Mutating an antibody against a winged helix-turn-helix regulator

One tyrosine, set between two arginines on a helix, marked the site on our target, a winged helix-turn-helix transcriptional regulator. The binder was an antibody Fv. All structures and binding changes were computed, not measured.

The target: MKGSSVLTNKIESEIELLQRHVQMLKAIMDNEPIGIIRLSELLDHPQHKVRYSMRILEQEGLIKPSPEGAVTTDKLKAFMEQLKVILDDLEKTVKELRTQLAKSDND

The starting binder: VH: EVQLVQSGAEVKKPGSSVKVSCKASGYTFTSGNMHWVRQAPGQGLEWIGEIFPEEDLANYNQKFKDRATLTVDKSTSTAYMELSSLRSEDTAVYYCARDSYDDDSGTDDTIWGQGTLVTVSS VL: DIQMTQSPSSVSASVGDRVTITCKASQGINNELAWYQQKPGKSPKLLIYAEGKRASGVPSRFSDSGSGTDFTLTISSLQPEDFATYFCQQWMLFTWTFGGGTKVEIK

The two are predicted to dock like this:
Amino acid sequence: MKGSSVLTNKIESEIELLQRHVQMLKAIMDNEPIGIIRLSELLDHPQHKVRYSMRILEQEGLIKPSPEGAVTTDKLKAFMEQLKVILDDLEKTVKELRTQLAKSDND
Amino acid sequence: EVQLVQSGAEVKKPGSSVKVSCKASGYTFTSGNMHWVRQAPGQGLEWIGEIFPEEDLANYNQKFKDRATLTVDKSTSTAYMELSSLRSEDTAVYYCARDSYDDDSGTDDTIWGQGTLVTVSS
Amino acid sequence: DIQMTQSPSSVSASVGDRVTITCKASQGINNELAWYQQKPGKSPKLLIYAEGKRASGVPSRFSDSGSGTDFTLTISSLQPEDFATYFCQQWMLFTWTFGGGTKVEIK
């Protein structure tokens, strides 16, 4: 990753990972039951990254296996509601940081 | 270069425990998961489980759930597999294997450690 | 629990021969299968995964085919370095299950 500093590198990688997990979860919701190979093709992601995301989603109880691939669980609704709240809070924090940087530029 | 280097061979008595280490180098340790697989003499491969190093989350084969413990030490890029209540049937070569995370090259393939022979005998 | 049944248990062949190894899953595995080579005293080496994708450095004489429950590894022209045991492995349903292996012996 070109130009990333130690100060921001972890945040960038965690956001990218969250984006992949959410994209994966939504793709499973729309196409279930579905497996690693078809998700990799659908999302244009490497199969190893798809497998990683699916394992995280399964460990969180959001998907479960079936003979024809992954399916979503009844925990999905509560998770999506919680995620929206977290994203709203993050948006607020990002706006506050940008305001702080703008004040420094005016000096 | 990606490498997985495991601890040396062990001889154990029935009823004891063994802890095998797997030191990773040549990649970002938390960018993929670590699997553990064993092979009894003259037998096939048997999956013990996997661990996601970043979250310290383990997923076990039901056969081993009560006896196996998978852990990581992120500061040393080392994974551990502990198997308790050993019996003669646990004599095997124990492997760690990295499941690839990155999509760009041949270094993204599954890479295996050299294996650790654990012998359980009276 | 997904069982992988591999056949034959061994095969004798000459250099230059075509060798075929089969693997049967106890249920559909959505083509999420890999093939490994293992030489005596060595760890397994990935050959093929994800519908015929060869791992880095694996010669083109190795290929696979199949779908559903029935899968085949083919070595199109056996070479002296191909003397080894071969395993199939399913990676569907967030677990790994291996076939019993096929020992390829050169006559």

Numbering is sequential along each chain. Binder residues are labelled heavy or light, and all others belong to the target. Each trial was built on and compared with the best design so far, the parent.

Trial 1. We began with light Thr95 to Gln, where threonine grazed Arg51 and Arg55. The mutation was predicted to leave the binder about as sticky as before. Glutamine found no lasting contact, suggesting that this side chain mattered little.

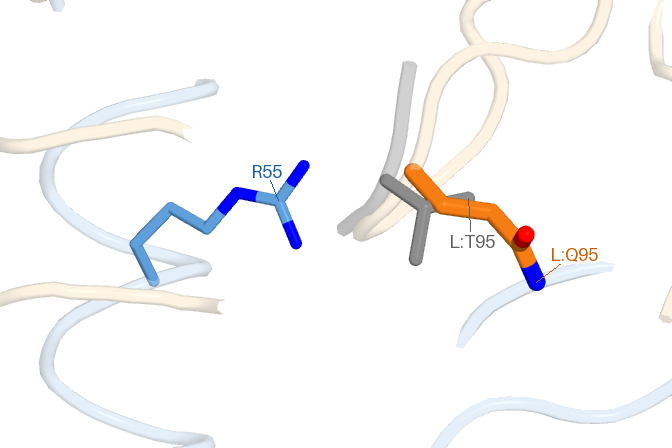
Light Thr95 to Gln near Arg55, with the old side chain gray, the new orange and the target blue. Throughout, dashed lines are the polar contacts of just the one model drawn; the discussion ignores those that don't recur across predictions.

Trial 2. Heavy Glu50 to Asp shortened a side chain that lay against Arg55 in a salt bridge. The modelled grip neither tightened nor loosened. Aspartate lost the packing but kept the bridge, so charge probably mattered more than length.

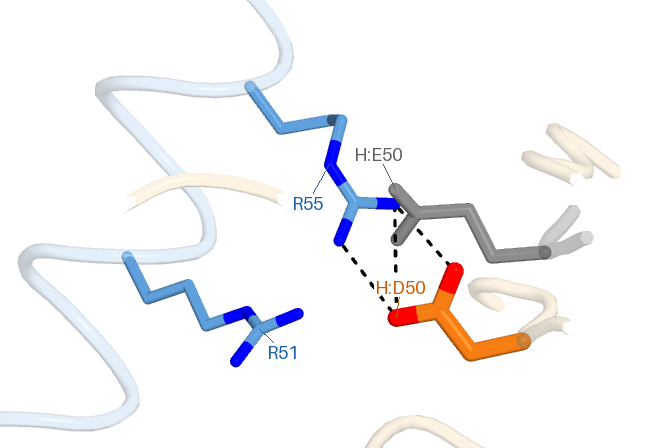
Heavy Glu50 to Asp, with Arg51 and Arg55.

Trial 3. Let's talk about heavy Asn33 to Thr, heavy Ser100 to Glu and light Asn31 to Leu. Originally, the first had no steady partner, the second brushed His48 and the third brushed Ile37. Predicted binding hardly changed. Glutamate packed against His48 and hydrogen-bonded to it, while the other two remained marginal. Heavy Phe52 left Arg55, perhaps offsetting the gains.

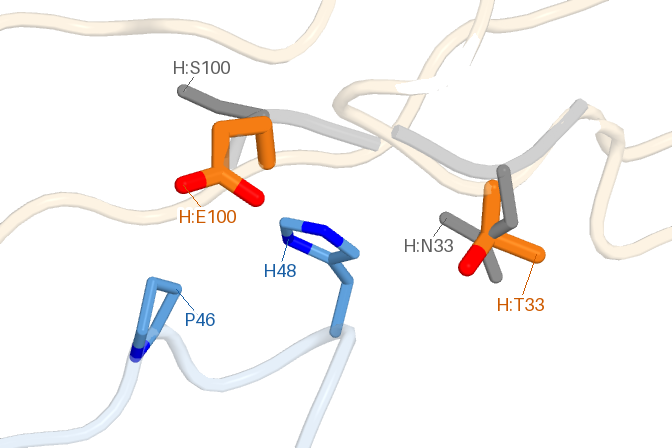
Heavy Ser100 to Glu and heavy Asn33 to Thr near Pro46 and His48, with the old binder overlaid on the new pose.

Trial 4. Light Trp91 to Tyr replaced a ring resting on Ile36 and Ile37. Computed affinity roughly matched the parent's. The backbone hydrogen bond to Arg51 survived, but the packing went, and the contacts did not explain why that was tolerated.

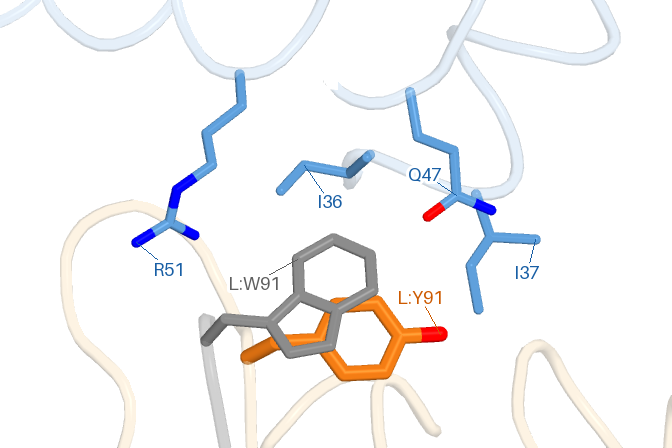
Light Trp91 to Tyr, with Ile36, Ile37, Gln47 and Arg51.

Trial 5. Light Glu32 to Thr removed a glutamate that lay along Gly35, Ile36 and Ile37, hydrogen-bonding to both isoleucine backbones. The binder came out no more or less sticky in the prediction. Threonine kept only the packing against Ile37, so those bonds may have barely repaid the cost of taking a carboxylate out of water.

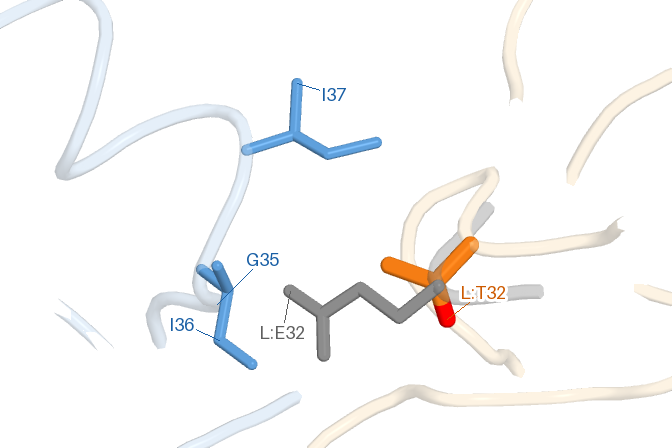
Light Glu32 to Thr, with Gly35, Ile36 and Ile37.

Trial 6. Heavy Leu57 to Tyr changed a CDR-H2 residue that had no stable contact with the target. The predicted grip tightened, and this variant became the parent. The ring settled against Tyr52, Arg55 and Ile56, with hydrogen bonds to Arg55 and Gln59. Tyrosine probably suited this partly greasy, partly polar surface by offering a broad ring and a hydroxyl beyond leucine's reach.

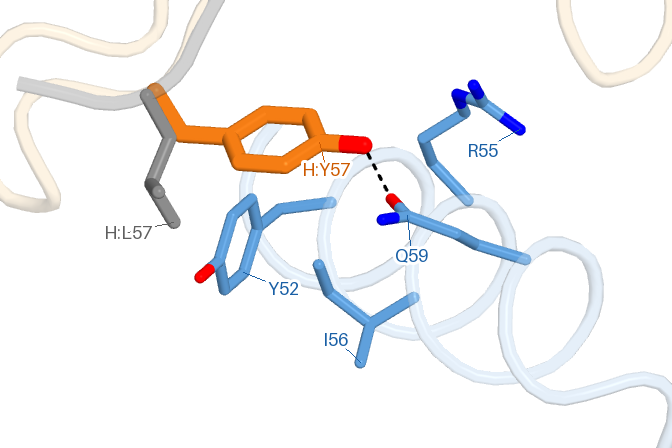
Heavy Leu57 to Tyr near Tyr52, Arg55, Ile56 and Gln59, with the old binder overlaid on the new pose.

Trial 7. Consider light Ile29 to Val, at a CDR-L1 position that skimmed Pro67. Expected binding stayed about level. Valine skimmed the same proline, so the missing methyl group had apparently done little.

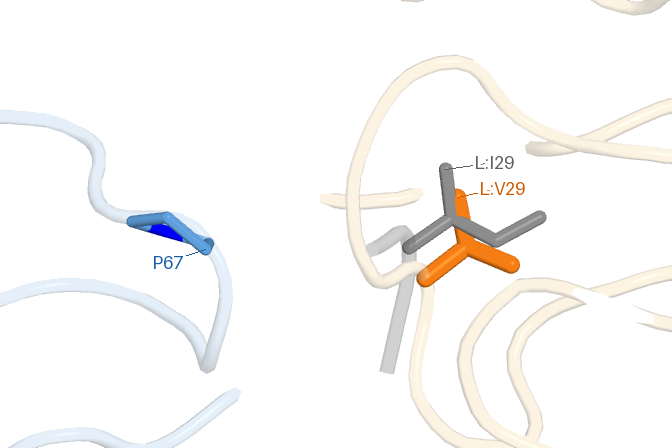
Light Ile29 to Val beside Pro67.

Trial 8. This variant combined heavy Asn59 to Trp, heavy Asp108 to Tyr and light Trp96 to Phe. The asparagine had hydrogen-bonded to Arg55, the aspartate had no regular partner, and the old tryptophan had just reached Arg51. Predicted affinity increased, and all three were carried forward. Heavy Trp59 lay against Arg51 and Arg55, light Phe96 met Arg51, and heavy Tyr108 made no steady contact. Heavy His35 also gained a hydrogen bond to Arg51. Aromatic faces pair well with arginine's flat, charged end, a plausible explanation, although no single mutation could be credited.

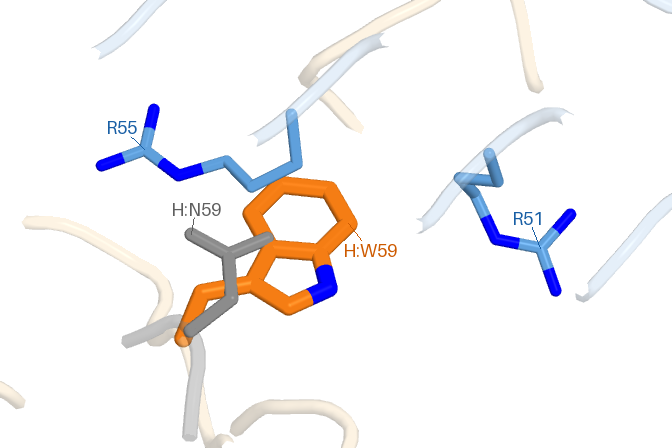
Heavy Asn59 to Trp, with Arg51 and Arg55.

Trial 9. Light Asn30 to Asp put a charge on a residue that leaned on Glu68. Modelled stickiness was much the same. Aspartate formed a salt bridge with Arg38 instead, while light Trp91 lost Ile36, possibly an even trade.

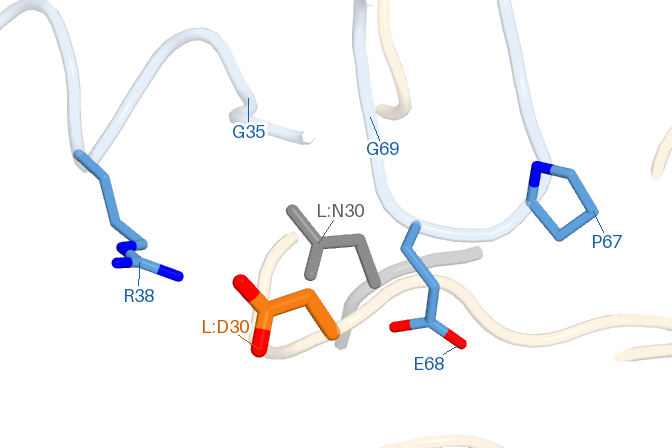
Light Asn30 to Asp, with Arg38, Pro67 and Glu68.

Trial 10. Heavy Asn33 to Glu, heavy Glu55 to Gln and heavy Trp59 to Asn came together. In the parent, the first touched His48, the second bridged to Lys49 and touched Tyr52, and the third covered Arg51 and Arg55. The computed grip loosened greatly. Heavy Glu33 gained a salt bridge with Arg51, but heavy Gln55 lost the one to Lys49, and heavy Asn59 reached only Arg55. Giving up both a charge pair and an aromatic face probably contributed, though this trial could not divide the blame.

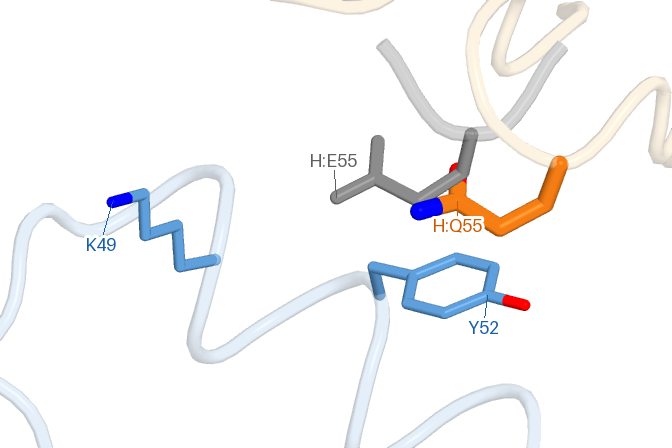
Heavy Glu55 to Gln, with Lys49 and Tyr52.

Trial 11. Let's take heavy Asn33 to Glu alone, again replacing the asparagine against His48. It hurt predicted binding, though less than the triple mutation had. Glutamate kept the His48 contact and bridged to Arg51, while heavy Glu50 switched its salt bridge from Arg51 to Arg55. The longer side chain seemed to disturb an arginine that already had good partners.

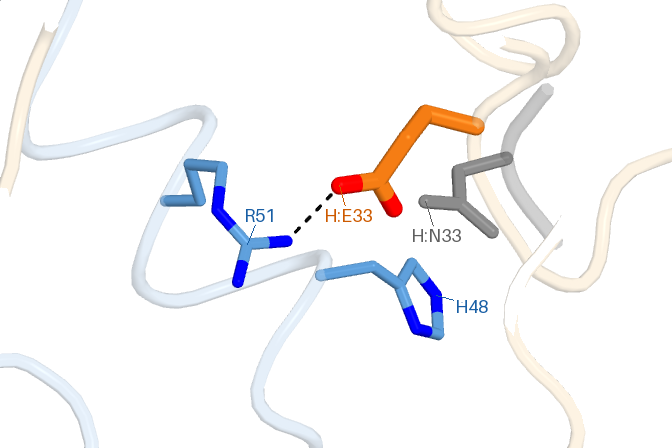
Heavy Asn33 to Glu, with His48 and Arg51.

Trial 12. Heavy Tyr57 to Trp enlarged the residue that sat against Tyr52, Arg55 and Ile56 and hydrogen-bonded to Arg55 and Gln59. It rendered the binder less sticky in the model. Tryptophan kept the packing partners but made neither bond, and heavy Trp59 lost Arg51. With leucine also poorer here, tyrosine's hydroxyl and fit likely counted for more than hydrophobic bulk.

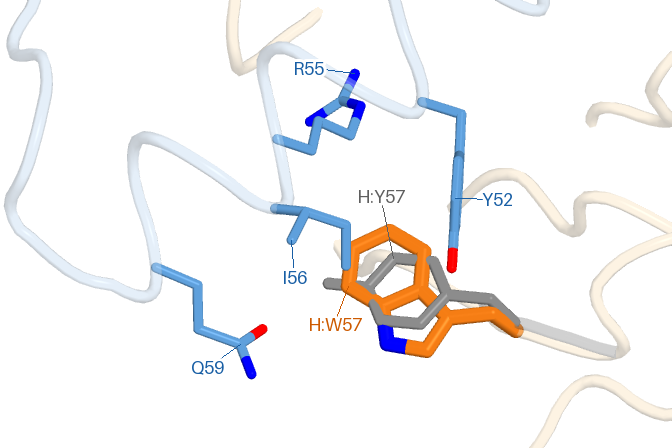
Heavy Tyr57 to Trp, with Tyr52, Arg55, Ile56 and Gln59.

Trial 13. Light Leu93 to Ile reshaped a CDR-L3 side chain nestled among Met54, Pro65, Gly69 and Ala70. The predicted grip held about steady. Isoleucine retained all but Gly69, suggesting that this nonpolar patch accepted either branching pattern.

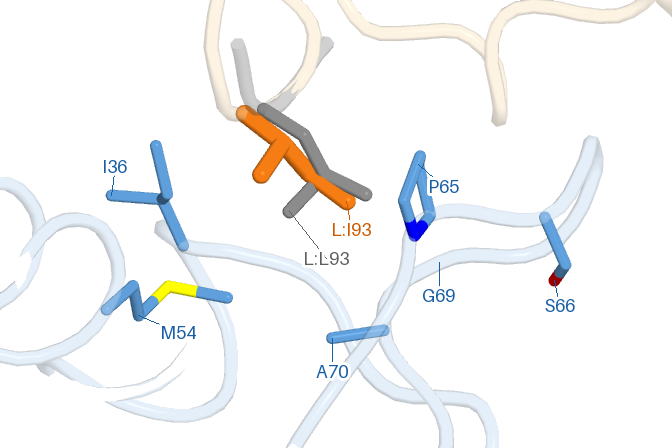
Light Leu93 to Ile, with Met54, Pro65, Gly69 and Ala70.

Trial 14. Let's turn to heavy Asn33 to Tyr, at the CDR-H1 position touching His48. It hurt computed binding badly. Tyrosine packed against His48 and Arg51 and hydrogen-bonded to the backbone of Tyr52, but heavy His35 and heavy Tyr57 lost hydrogen bonds to Arg51 and Arg55, respectively. Those same bonds had vanished harmlessly in trial 13, so they were not a sufficient explanation. Crowding seemed plausible, since glutamate also hurt, whereas small threonine had been tolerated in an earlier combination.

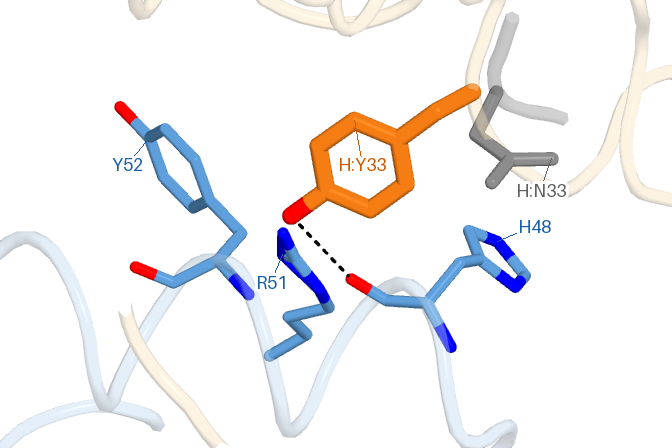
Heavy Asn33 to Tyr, with His48, Arg51 and Tyr52.

Trial 15. Heavy Glu55 to Met replaced the acid that paired with Lys49 and rested on Tyr52. Predicted affinity decreased relative to the parent. Methionine touched Tyr52 and Leu17, but the salt bridge disappeared, as did the one from neighbouring heavy Glu54 to Lys49. This basic corner apparently valued negative charge above extra nonpolar contact.

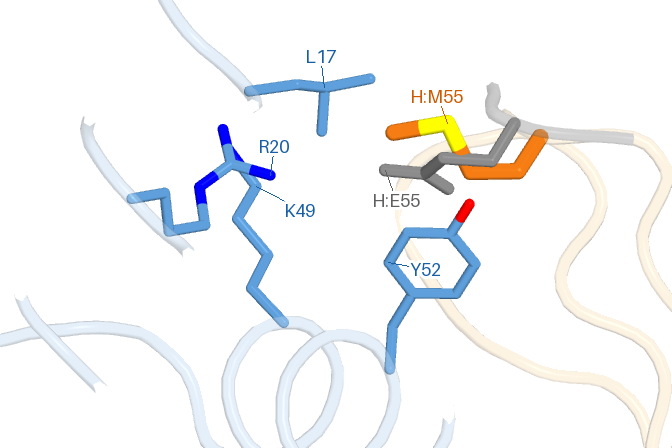
Heavy Glu55 to Met, with Leu17, Arg20, Lys49 and Tyr52.

Trial 16. Light Tyr49 to Gln altered a framework residue with no persistent target contact. The mutation was predicted to make the binder stickier, and it was kept. Glutamine hydrogen-bonded to Gln47, while heavy Tyr108 packed against that same residue and bonded to its backbone. The slimmer amide may have both supplied a polar partner and made room for the heavy-chain ring.

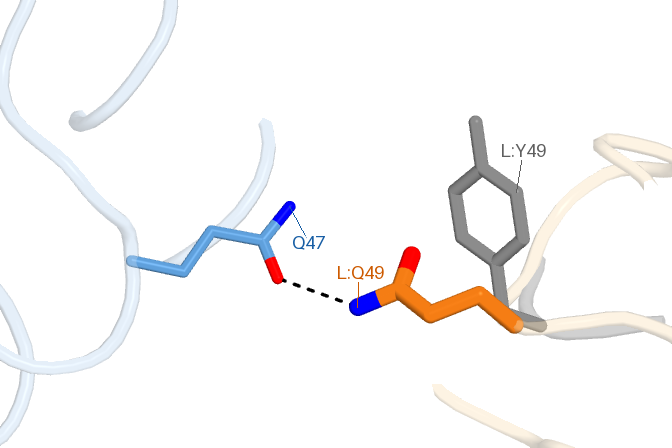
Light Tyr49 to Gln beside Gln47.

That variant was the best overall, with predicted binding far better than the start's. It carried heavy Leu57 to Tyr, heavy Asn59 to Trp, heavy Asp108 to Tyr, light Trp96 to Phe and light Tyr49 to Gln.

The final binder: VH: EVQLVQSGAEVKKPGSSVKVSCKASGYTFTSGNMHWVRQAPGQGLEWIGEIFPEEDYAWYNQKFKDRATLTVDKSTSTAYMELSSLRSEDTAVYYCARDSYDDDSGTYDTIWGQGTLVTVSS VL: DIQMTQSPSSVSASVGDRVTITCKASQGINNELAWYQQKPGKSPKLLIQAEGKRASGVPSRFSDSGSGTDFTLTISSLQPEDFATYFCQQWMLFTFTFGGGTKVEIK

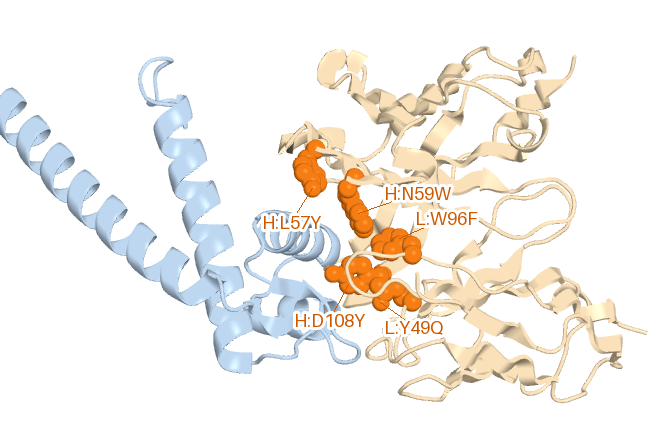
The final complex, with the target pale blue, the binder pale orange and side chains that differ from the start as orange spheres.

So what did this target want? Along the helix bearing Tyr52, the predictions favored a tyrosine at heavy 57 that both packed and hydrogen-bonded. They also favored aromatic faces against the arginines, from heavy Trp59 and light Phe96, although these arrived as part of a group. Acids met the positive charges, with heavy Glu55 at Arg20 and Lys49, and heavy Glu50 and heavy Asp99 at Arg51. Light Gln49 and heavy Tyr108 offered hydrogen bonds to Gln47, while nonpolar light Leu93 and light Phe94 covered Met54 and Pro65.

The predictions tolerated several changes in the light-chain loops, but favored keeping heavy 33 small, heavy 55 acidic and heavy 57 no bulkier than tyrosine. They argued against adding a contact at the expense of those its neighbours already made.